The starting design is a nanobody modelled against carboxymethylenebutenolidase from Planktomarina, with all three CDR loops on the target. All structures here are computed, and each verdict on binding is a prediction from the modelled interface, not a measurement.

Target sequence: MNITKLTASDGFEFESYLVKPASKPRGAIVVLQEIFGVNSHIRSICKRLVENGYVVIAPAIFDRIQPGFESGYTSEEVARAKSLMQSFKIDTALLDLDAAREHVASSGNVGLVGFCLGGSLSWLAATRLNGFSCASSFYGGMVQQFAAEVARCPVQFHYGVDDASIPAENYEEVQKQNPEAEFYLYENAGHGFNCDQRESYAAKPASIAWTRTLAFLQTNLSKP

Starting nanobody, numbered sequentially: QVQLVESGGGLVQAGGSLRLSCAASGSTDGIATMGWYRQAPGKERELVAAINLIFLVTYYADSVKGRFTISRDNAKNTVYLQMNSLKPEDTAVYYCAAKEWERGKYYWGQGTQVTVSS

The predicted pose of the binder on its target:
Amino acid sequence: MNITKLTASDGFEFESYLVKPASKPRGAIVVLQEIFGVNSHIRSICKRLVENGYVVIAPAIFDRIQPGFESGYTSEEVARAKSLMQSFKIDTALLDLDAAREHVASSGNVGLVGFCLGGSLSWLAATRLNGFSCASSFYGGMVQQFAAEVARCPVQFHYGVDDASIPAENYEEVQKQNPEAEFYLYENAGHGFNCDQRESYAAKPASIAWTRTLAFLQTNLSKP
Amino acid sequence: QVQLVESGGGLVQAGGSLRLSCAASGSTDGIATMGWYRQAPGKERELVAAINLIFLVTYYADSVKGRFTISRDNAKNTVYLQMNSLKPEDTAVYYCAAKEWERGKYYWGQGTQVTVSS
């Protein structure tokens, strides 16, 4: 198992999933989990990114709440994941993901890819932290609340038209306040459309979004 | 299999206040958002306010901003709509709605009448 322990700047110890390419890396990516922990879906995203030549790290940002938490998608599992969100704190999650960035920074420029909760954290990392070269944000439900913050690196947004947790007014405000960001809206896609382990999976939007994410990472991580 | 039960409607004079409640029961684990729609006679049903049950992010229609507040009881699948500074044009049947994560299916309550007299 590809687990490493990290220490956040406030002294908290947590685990991360870390995978490295066989060859010299093209850069590094911090992958940010949904509310289900660093589960099989997040690990599969990391493996796909490693296949593209990046060092990839996924911090277990729920270790501050329940160490080792990971979850599938049954109704009971969703309810449990939702209850853990009651203890979630943005500020400490940002400390953990920044420790992950530092851990992989020797591999080149560092980008972010995040989904759901991680999509929102990708935005906040881009607006509040230094050291990231770009952020790709998938269906971030909290981004609208912070849309007036100013990104310190290029940002790319992916939203589904049918997302039950993000009304159109919310992602329209994100676009309005951030006209320089790449912004993609997908027909026939809801929340979690990129997770091929859920019923919400939408293969065509997911394939297009993935292609766009890889191109975005290539452009922004290849600069000196 | 989600049931929504509204309460708190009634008759109130302009400038007054009402608080609506919506209790959700049944298979509620998959609910992403809850909210309030209203429908006046001869008009289409319109979204008034909504709350995301995970991140507690709220939405309000422009016509009610600053007057209405949506909230959730932490311990329950119950949402509230506090309606202040009511106007005759707020007169409508108010429906609680819940929307699923996976497929976006809506569940609706039976509605509660709000009547604002001048």
């Amino acid at each position: 198992m590809n687990i490493t322990k990290l220490t956040a700047s406030d002294g908290f110890e947590f685990e991360s999933y870390l995978v490295k390419p066989a060859s010299k890396p093209r850069g590094a990516i911090v992958v940010l989990q949904e509310i289900f922990g660093v589960n099989s879906h997040i690990r599969s995203i990391c493996k796909r990114l490693v296949e593209n030549g990046y060092v990839v790290i996924a911090p277990a940002i729920f270790d501050r709440i329940q160490p080792g938490f990971e979850s599938g998608y049954t109704s009971e599992e969703v309810a449990r994941a939702k209850s853990l969100m009651q203890s979630f704190k943005i500020d400490t999650a940002l400390l953990d993901l920044d420790a992950a960035r530092e851990h992989v920074a020797s591999s080149g420029n560092v980008g972010l890819v995040g989904f759901c909760l991680g999509g929102s954290l990708s935005w906040l990392a881009a607006t509040r932290l230094n050291g990231f070269s770009c952020a790709s944000s998938f269906y971030g439900g909290m981004v609208q609340q912070f849309a007036a913050e100013v990104a310190r690196c290029p940002v790319q947004f992916h939203y589904g038209v049918d997302d039950a947790s993000i009304p159109a007014e919310n992602y329209e405000e994100v676009q309005k306040q951030n006209p320089e960001a790449e912004f993609y809206l997908y027909e026939n896609a809801g929340h979690g459309f990129n997770c091929d382990q859920r019923e919400s999976y939408a293969a065509k939007p997911a394939s297009i979004a993935w292609t766009r994410t890889l191109a975005f990472l290539q452009t922004n991580l290849s600069k000196p | 299999q989600v049931q929504l039960v509204e309460s708190g409607g009634g008759l109130v004079q302009a400038g007054g206040s009402l608080r609506l409640s919506c209790a959700a029961s049944g298979s509620t684990d998959g609910i992403a958002t809850m909210g309030w729609y209203r429908q006046a006679p001869g008009k289409e049903r319109e979204l008034v306010a909504a709350i995301n049950l995970i991140f507690l992010v709220t939405y309000y229609a422009d016509s009610v901003k600053g007057r209405f507040t949506i909230s959730r009881d932490n311990a329950k699948n119950t949402v509230y709509l506090q309606m202040n500074s009511l106007k005759p044009e707020d007169t409508a049947v108010y429906y609680c709605a819940a929307k699923e994560w996976e497929r976006g299916k809506y569940y609706w309550g039976q509605g509660t009448q709000v009547t604002v007299s001048s």

In CDR1, the backbones of Asp29 and Ile31 hydrogen-bond to target Lys82. CDR2 lays Ile54, Phe55 and Val57 over a hydrophobic patch formed by target Met85, Leu117 and Met142, and rests Tyr59 against target Glu169. In CDR3, Trp101 leans on target His191, while Glu102 and Arg103 form salt bridges with target Arg198 and Glu199, respectively. Each mutant is compared with the parent sequence, meaning the best design so far.

Tyr59Val with Glu102Leu lowers predicted affinity relative to the parent sequence. The changes remove the ring beside target Glu169 and the charge paired with target Arg198. The mutant has no reliable pose, and either change could be responsible.

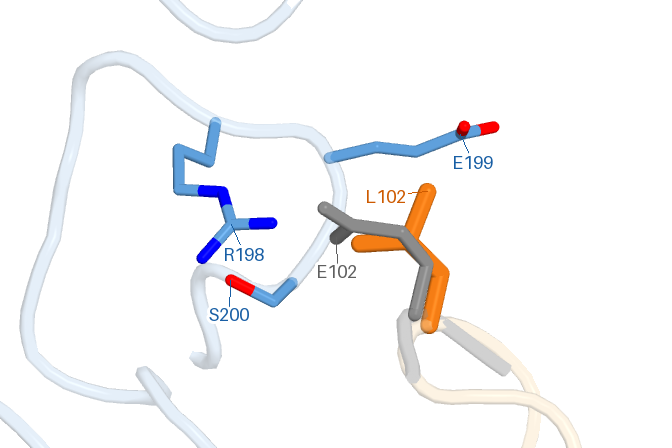
Glu102Leu near target Arg198 and Glu199, with the old side chain gray, the new one orange and target residues blue. The close-ups each come from a single predicted structure, whose polar contacts are dashed; the description keeps to bonds found in a majority of the models.

By the model's reckoning, the Val57Asn and Tyr59Lys mutant is a weaker binder than the parent sequence. Polar asparagine may suit target Met142 less well than valine does, and lysine brings no evident rescue near target Glu169, though the new contacts are uncertain.

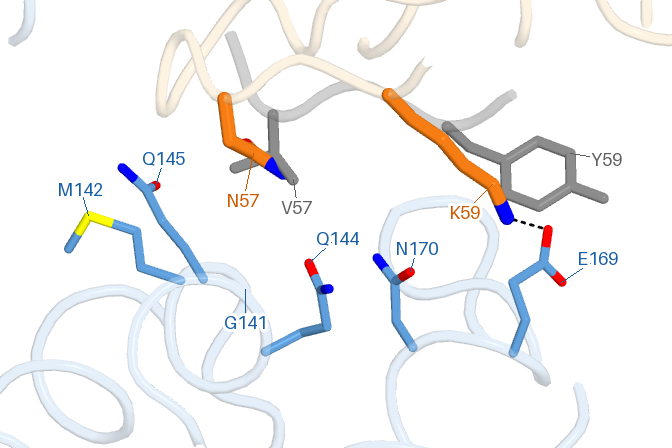
Val57Asn and Tyr59Lys with target Met142, Gln145 and Glu169.

When Ile31Glu with Thr33Asp is set against the parent sequence, its predicted binding is inferior. The original residues hydrogen-bond to target Lys82 and the backbone of target Ala164. The mutant cannot be placed confidently, but stripping water from two new carboxylates may be costly.

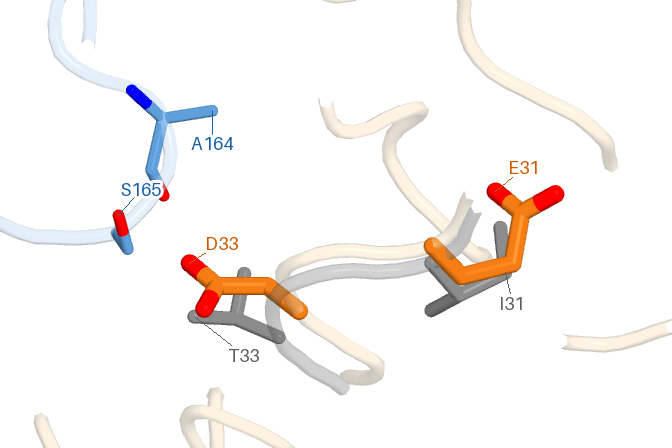
Ile31Glu and Thr33Asp with target Ala164 and Ser165.

Modelled binding under Trp101Leu is improved. Leucine keeps the contact with target His191, and binder Ile54 gains one with target Ile35, so the smaller side chain may let the nanobody settle more closely. The change is carried forward.

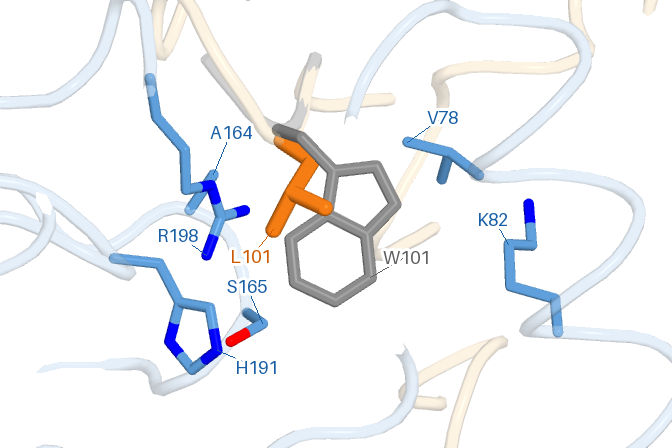
Trp101Leu among target Val78, His191 and Arg198.

Given Glu102Leu alone, the model expects diminished binding. Glutamate lies against target Arg198 and pairs with its charge. Leucine cannot form that salt bridge, a likely cause of the loss, although no dependable pose emerges.

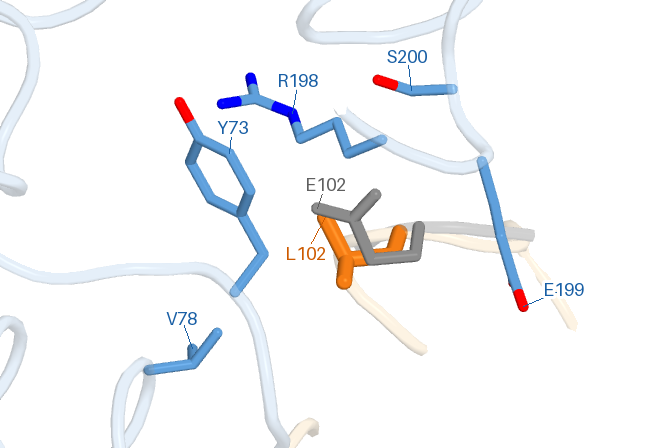
Glu102Leu with target Tyr73, Val78 and Arg198.

Tyr59Gln with Glu102Tyr leaves predicted affinity far below that of the parent sequence. The ring against target Glu169 and the acid facing target Arg198 are both gone. Where their replacements sit is unresolved, as is each one's share of the loss.

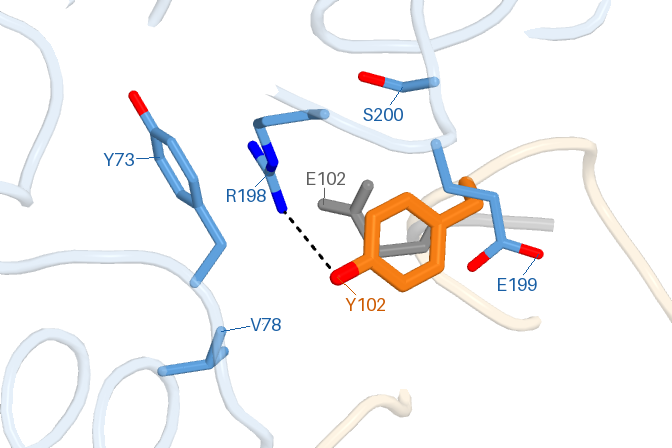
Glu102Tyr with target Tyr73, Arg198 and Glu199.

The model rates the Val57Thr and Glu102Leu mutant a much weaker binder. Threonine puts a hydroxyl where valine meets target Met142 and Gln145. The pose is uncertain, but the drop exceeds that for Glu102Leu alone, suggesting that binder position 57 prefers a nonpolar side chain.

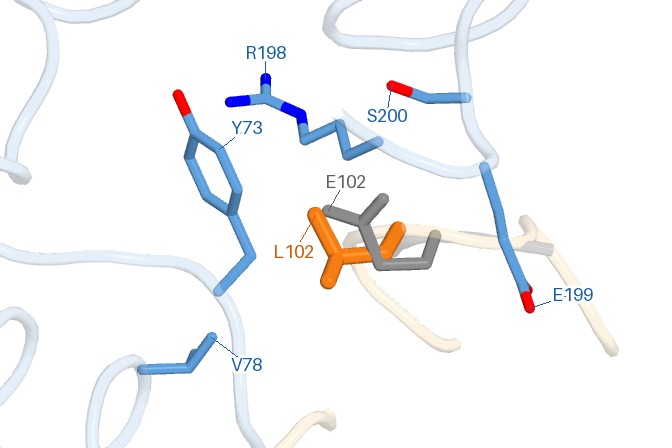
Glu102Leu beside target Arg198, Glu199 and Ser200.

Compared with the parent sequence, Leu101Ile has inferior computed binding. Leucine rests on target His191, whereas the isoleucine mutant has no trustworthy placement. Since the two are isomers, branching next to the backbone may be what fits poorly.

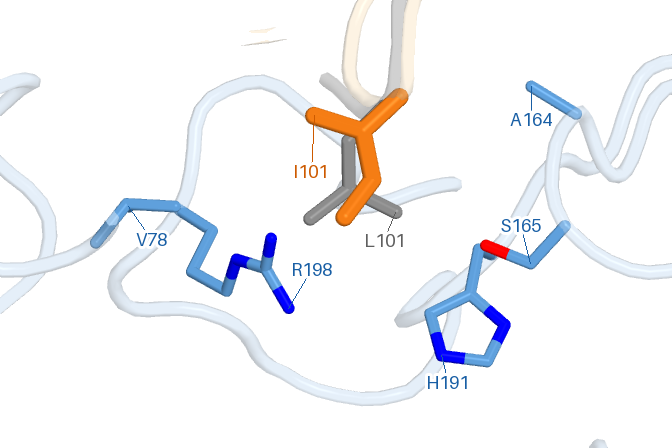
Leu101Ile with target Val78 and His191.

Under Gly104Lys, in CDR3, predicted binding improves. Glycine makes no lasting contact, and lysine only grazes target Glu199. Elsewhere, binder Leu101 gains contacts with target Phe36 and Val78, and binder Ile54 with target Met85. Binder Thr33 and Asn52 lose their hydrogen bonds to the target backbone, and binder Phe55 leaves target Gly141. Charge attraction or a shift toward hydrophobic packing could explain the gain. Lys104 joins the parent sequence.

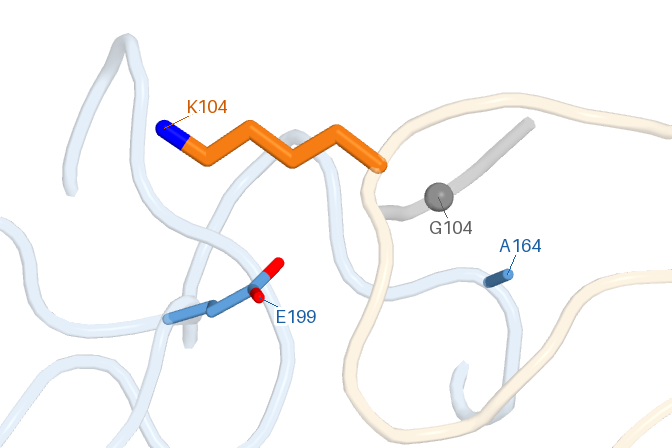
Gly104Lys with target Ala164 and Glu199.

With Thr28Ile and Glu102Leu, binding is expected to weaken. Binder residue 28 skims target Lys82 before and after. Leu102 touches target Phe36, Tyr73, Val78 and Arg198, but the salt bridge is gone, binder Leu101 loses target Phe36 and Val78, and binder Ile54 loses target Ile35. The new leucine seems to take over its neighbour's contacts at the cost of a charge pair.

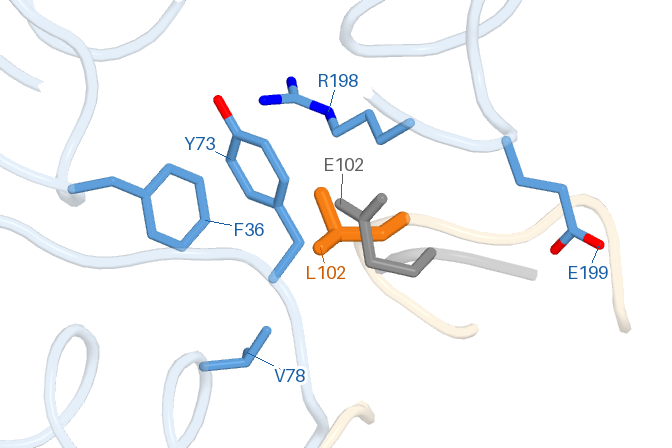
Glu102Leu among target Phe36, Tyr73, Val78 and Arg198.

Thr58Gln with Tyr59Lys sharply reduces predicted affinity. Thr58 has no stable partner, but Tyr59 lies against target Pro167 and hydrogen-bonds to target Glu169. Lysine may replace that packing poorly, though the pose is unreliable and the glutamine could contribute.

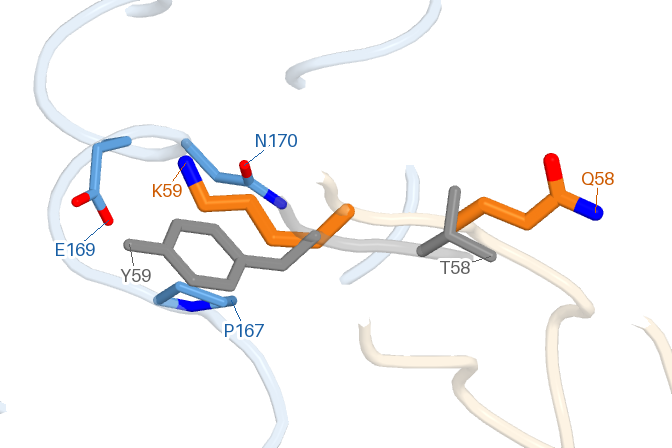
Thr58Gln and Tyr59Lys with target Pro167, Glu169 and Asn170.

In the model, the Glu100Tyr mutant binds more weakly than the parent sequence. This CDR3 glutamate just brushes target Ser75, and tyrosine finds no consistent partner. Binder Asp29 also loses its backbone hydrogen bond to target Lys82, so the cost may be indirect.

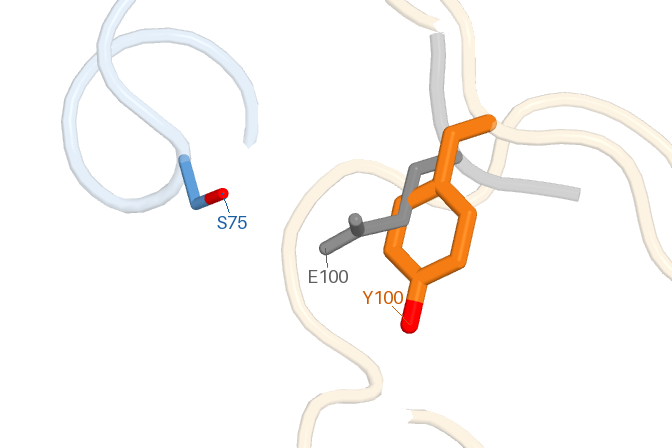
Glu100Tyr with target Ser75.

Set against the parent sequence, Tyr59Leu shows poorer predicted binding. Leucine still meets target Pro167 and Glu169 and adds target Asn170, while binder Leu101 picks up target His191. The added packing apparently does not make up for losing the ring and its hydrogen bond to target Glu169.

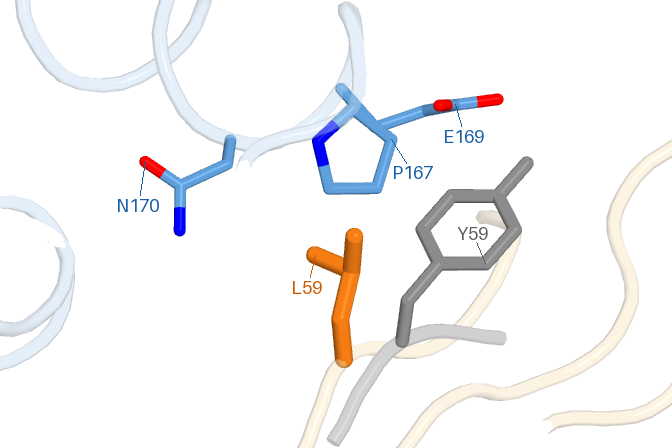
Tyr59Leu with target Pro167, Glu169 and Asn170.

Computed binding under Gly30Ser is preserved. Glycine lightly touches target Ser75 and Val78. Serine sits against target Ser75, but binder Asp29 loses that contact and binder Tyr59 loses its hydrogen bond to target Glu169. The trade appears roughly even, and the parent sequence keeps glycine.

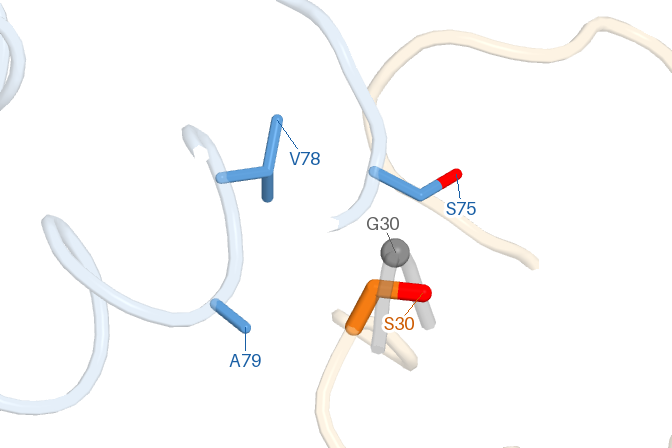
Gly30Ser with target Ser75, Val78 and Ala79.

Given Asn52Ser and Tyr59Val, the model expects improved binding. Asn52 only just reaches target Ser165, and serine makes no regular contact. Valine keeps target Pro167 and exchanges target Glu169 for Asn170. A compact hydrophobic group suits a proline ring, but these contacts do not explain the gain, and neither change is tested alone. Both are carried forward.

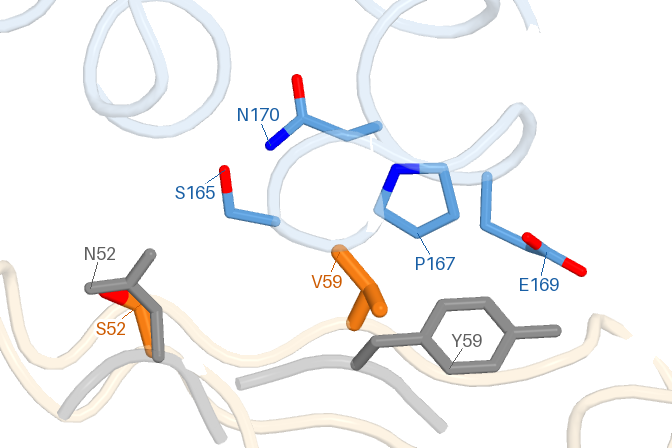
Asn52Ser and Tyr59Val with target Ser165, Pro167 and Asn170.

Gly30Asn with Ile31Tyr greatly diminishes predicted affinity. In the parent sequence, this stretch passes close to target Ser75 and Val78 and bonds through its backbone to target Lys82. Larger side chains may crowd that helix, although there is no firm pose to confirm it.

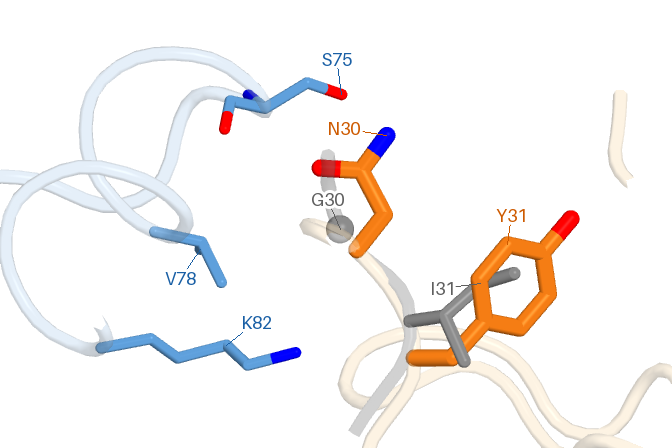
Gly30Asn and Ile31Tyr with target Ser75, Val78 and Lys82.

By the model's estimate, the Arg103Tyr mutant is a far weaker binder. Arginine has only a glancing contact with target Glu199 in the parent sequence, and tyrosine holds none. Binder Glu102 loses target Tyr73, while binder Val59 gains target Glu169. These small shifts hardly explain so large a drop, though lost charge attraction may contribute.

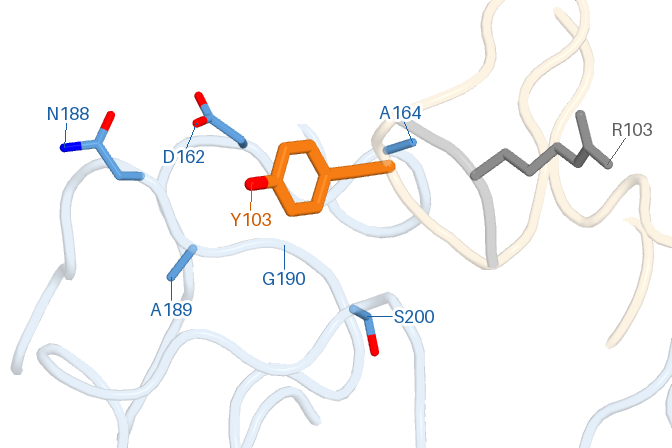
Arg103Tyr, with the old binder laid onto the new pose, near target Asp162, Ala164 and Ser200.

The best design overall carries Asn52Ser, Tyr59Val, Trp101Leu and Gly104Lys. It is predicted to bind far better than the starting design, with moderate confidence in its modelled interface.

Final sequence: QVQLVESGGGLVQAGGSLRLSCAASGSTDGIATMGWYRQAPGKERELVAAISLIFLVTVYADSVKGRFTISRDNAKNTVYLQMNSLKPEDTAVYYCAAKELERKKYYWGQGTQVTVSS

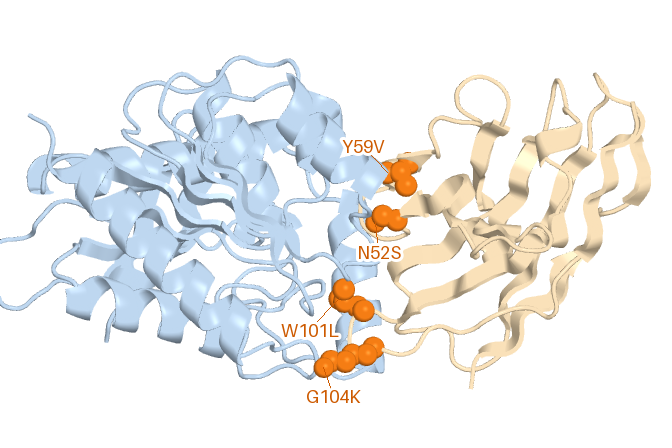
The final complex, with the target pale blue, the binder pale orange and side chains that differ from the start as orange spheres.

Against this target, the predictions favor hydrophobic contacts flanked by charged CDR3 residues. Binder Ile54 and Phe55, which are never varied, cover the patch around target Ile35, Met85 and Leu117. Nonpolar Val57 suits target Met142, and valine at 59, paired with serine at 52, suits target Pro167. At binder position 101, leucine is preferred to tryptophan or isoleucine and ends up against target Phe36 and Val78. The favored charges are glutamate at 102 for target Arg198, and arginine at 103 and lysine at 104 near target Glu199.

The predictions also favor a small residue at binder position 30 and a CDR1 backbone that stays bonded to target Lys82. They argue against removing the acid at 102 or placing tyrosine at 100 or 103. On the less certain evidence of paired changes, they also disfavor polar residues at 57, lysine or glutamine at 59, acids at 31 and 33, and added bulk at 30 and 31.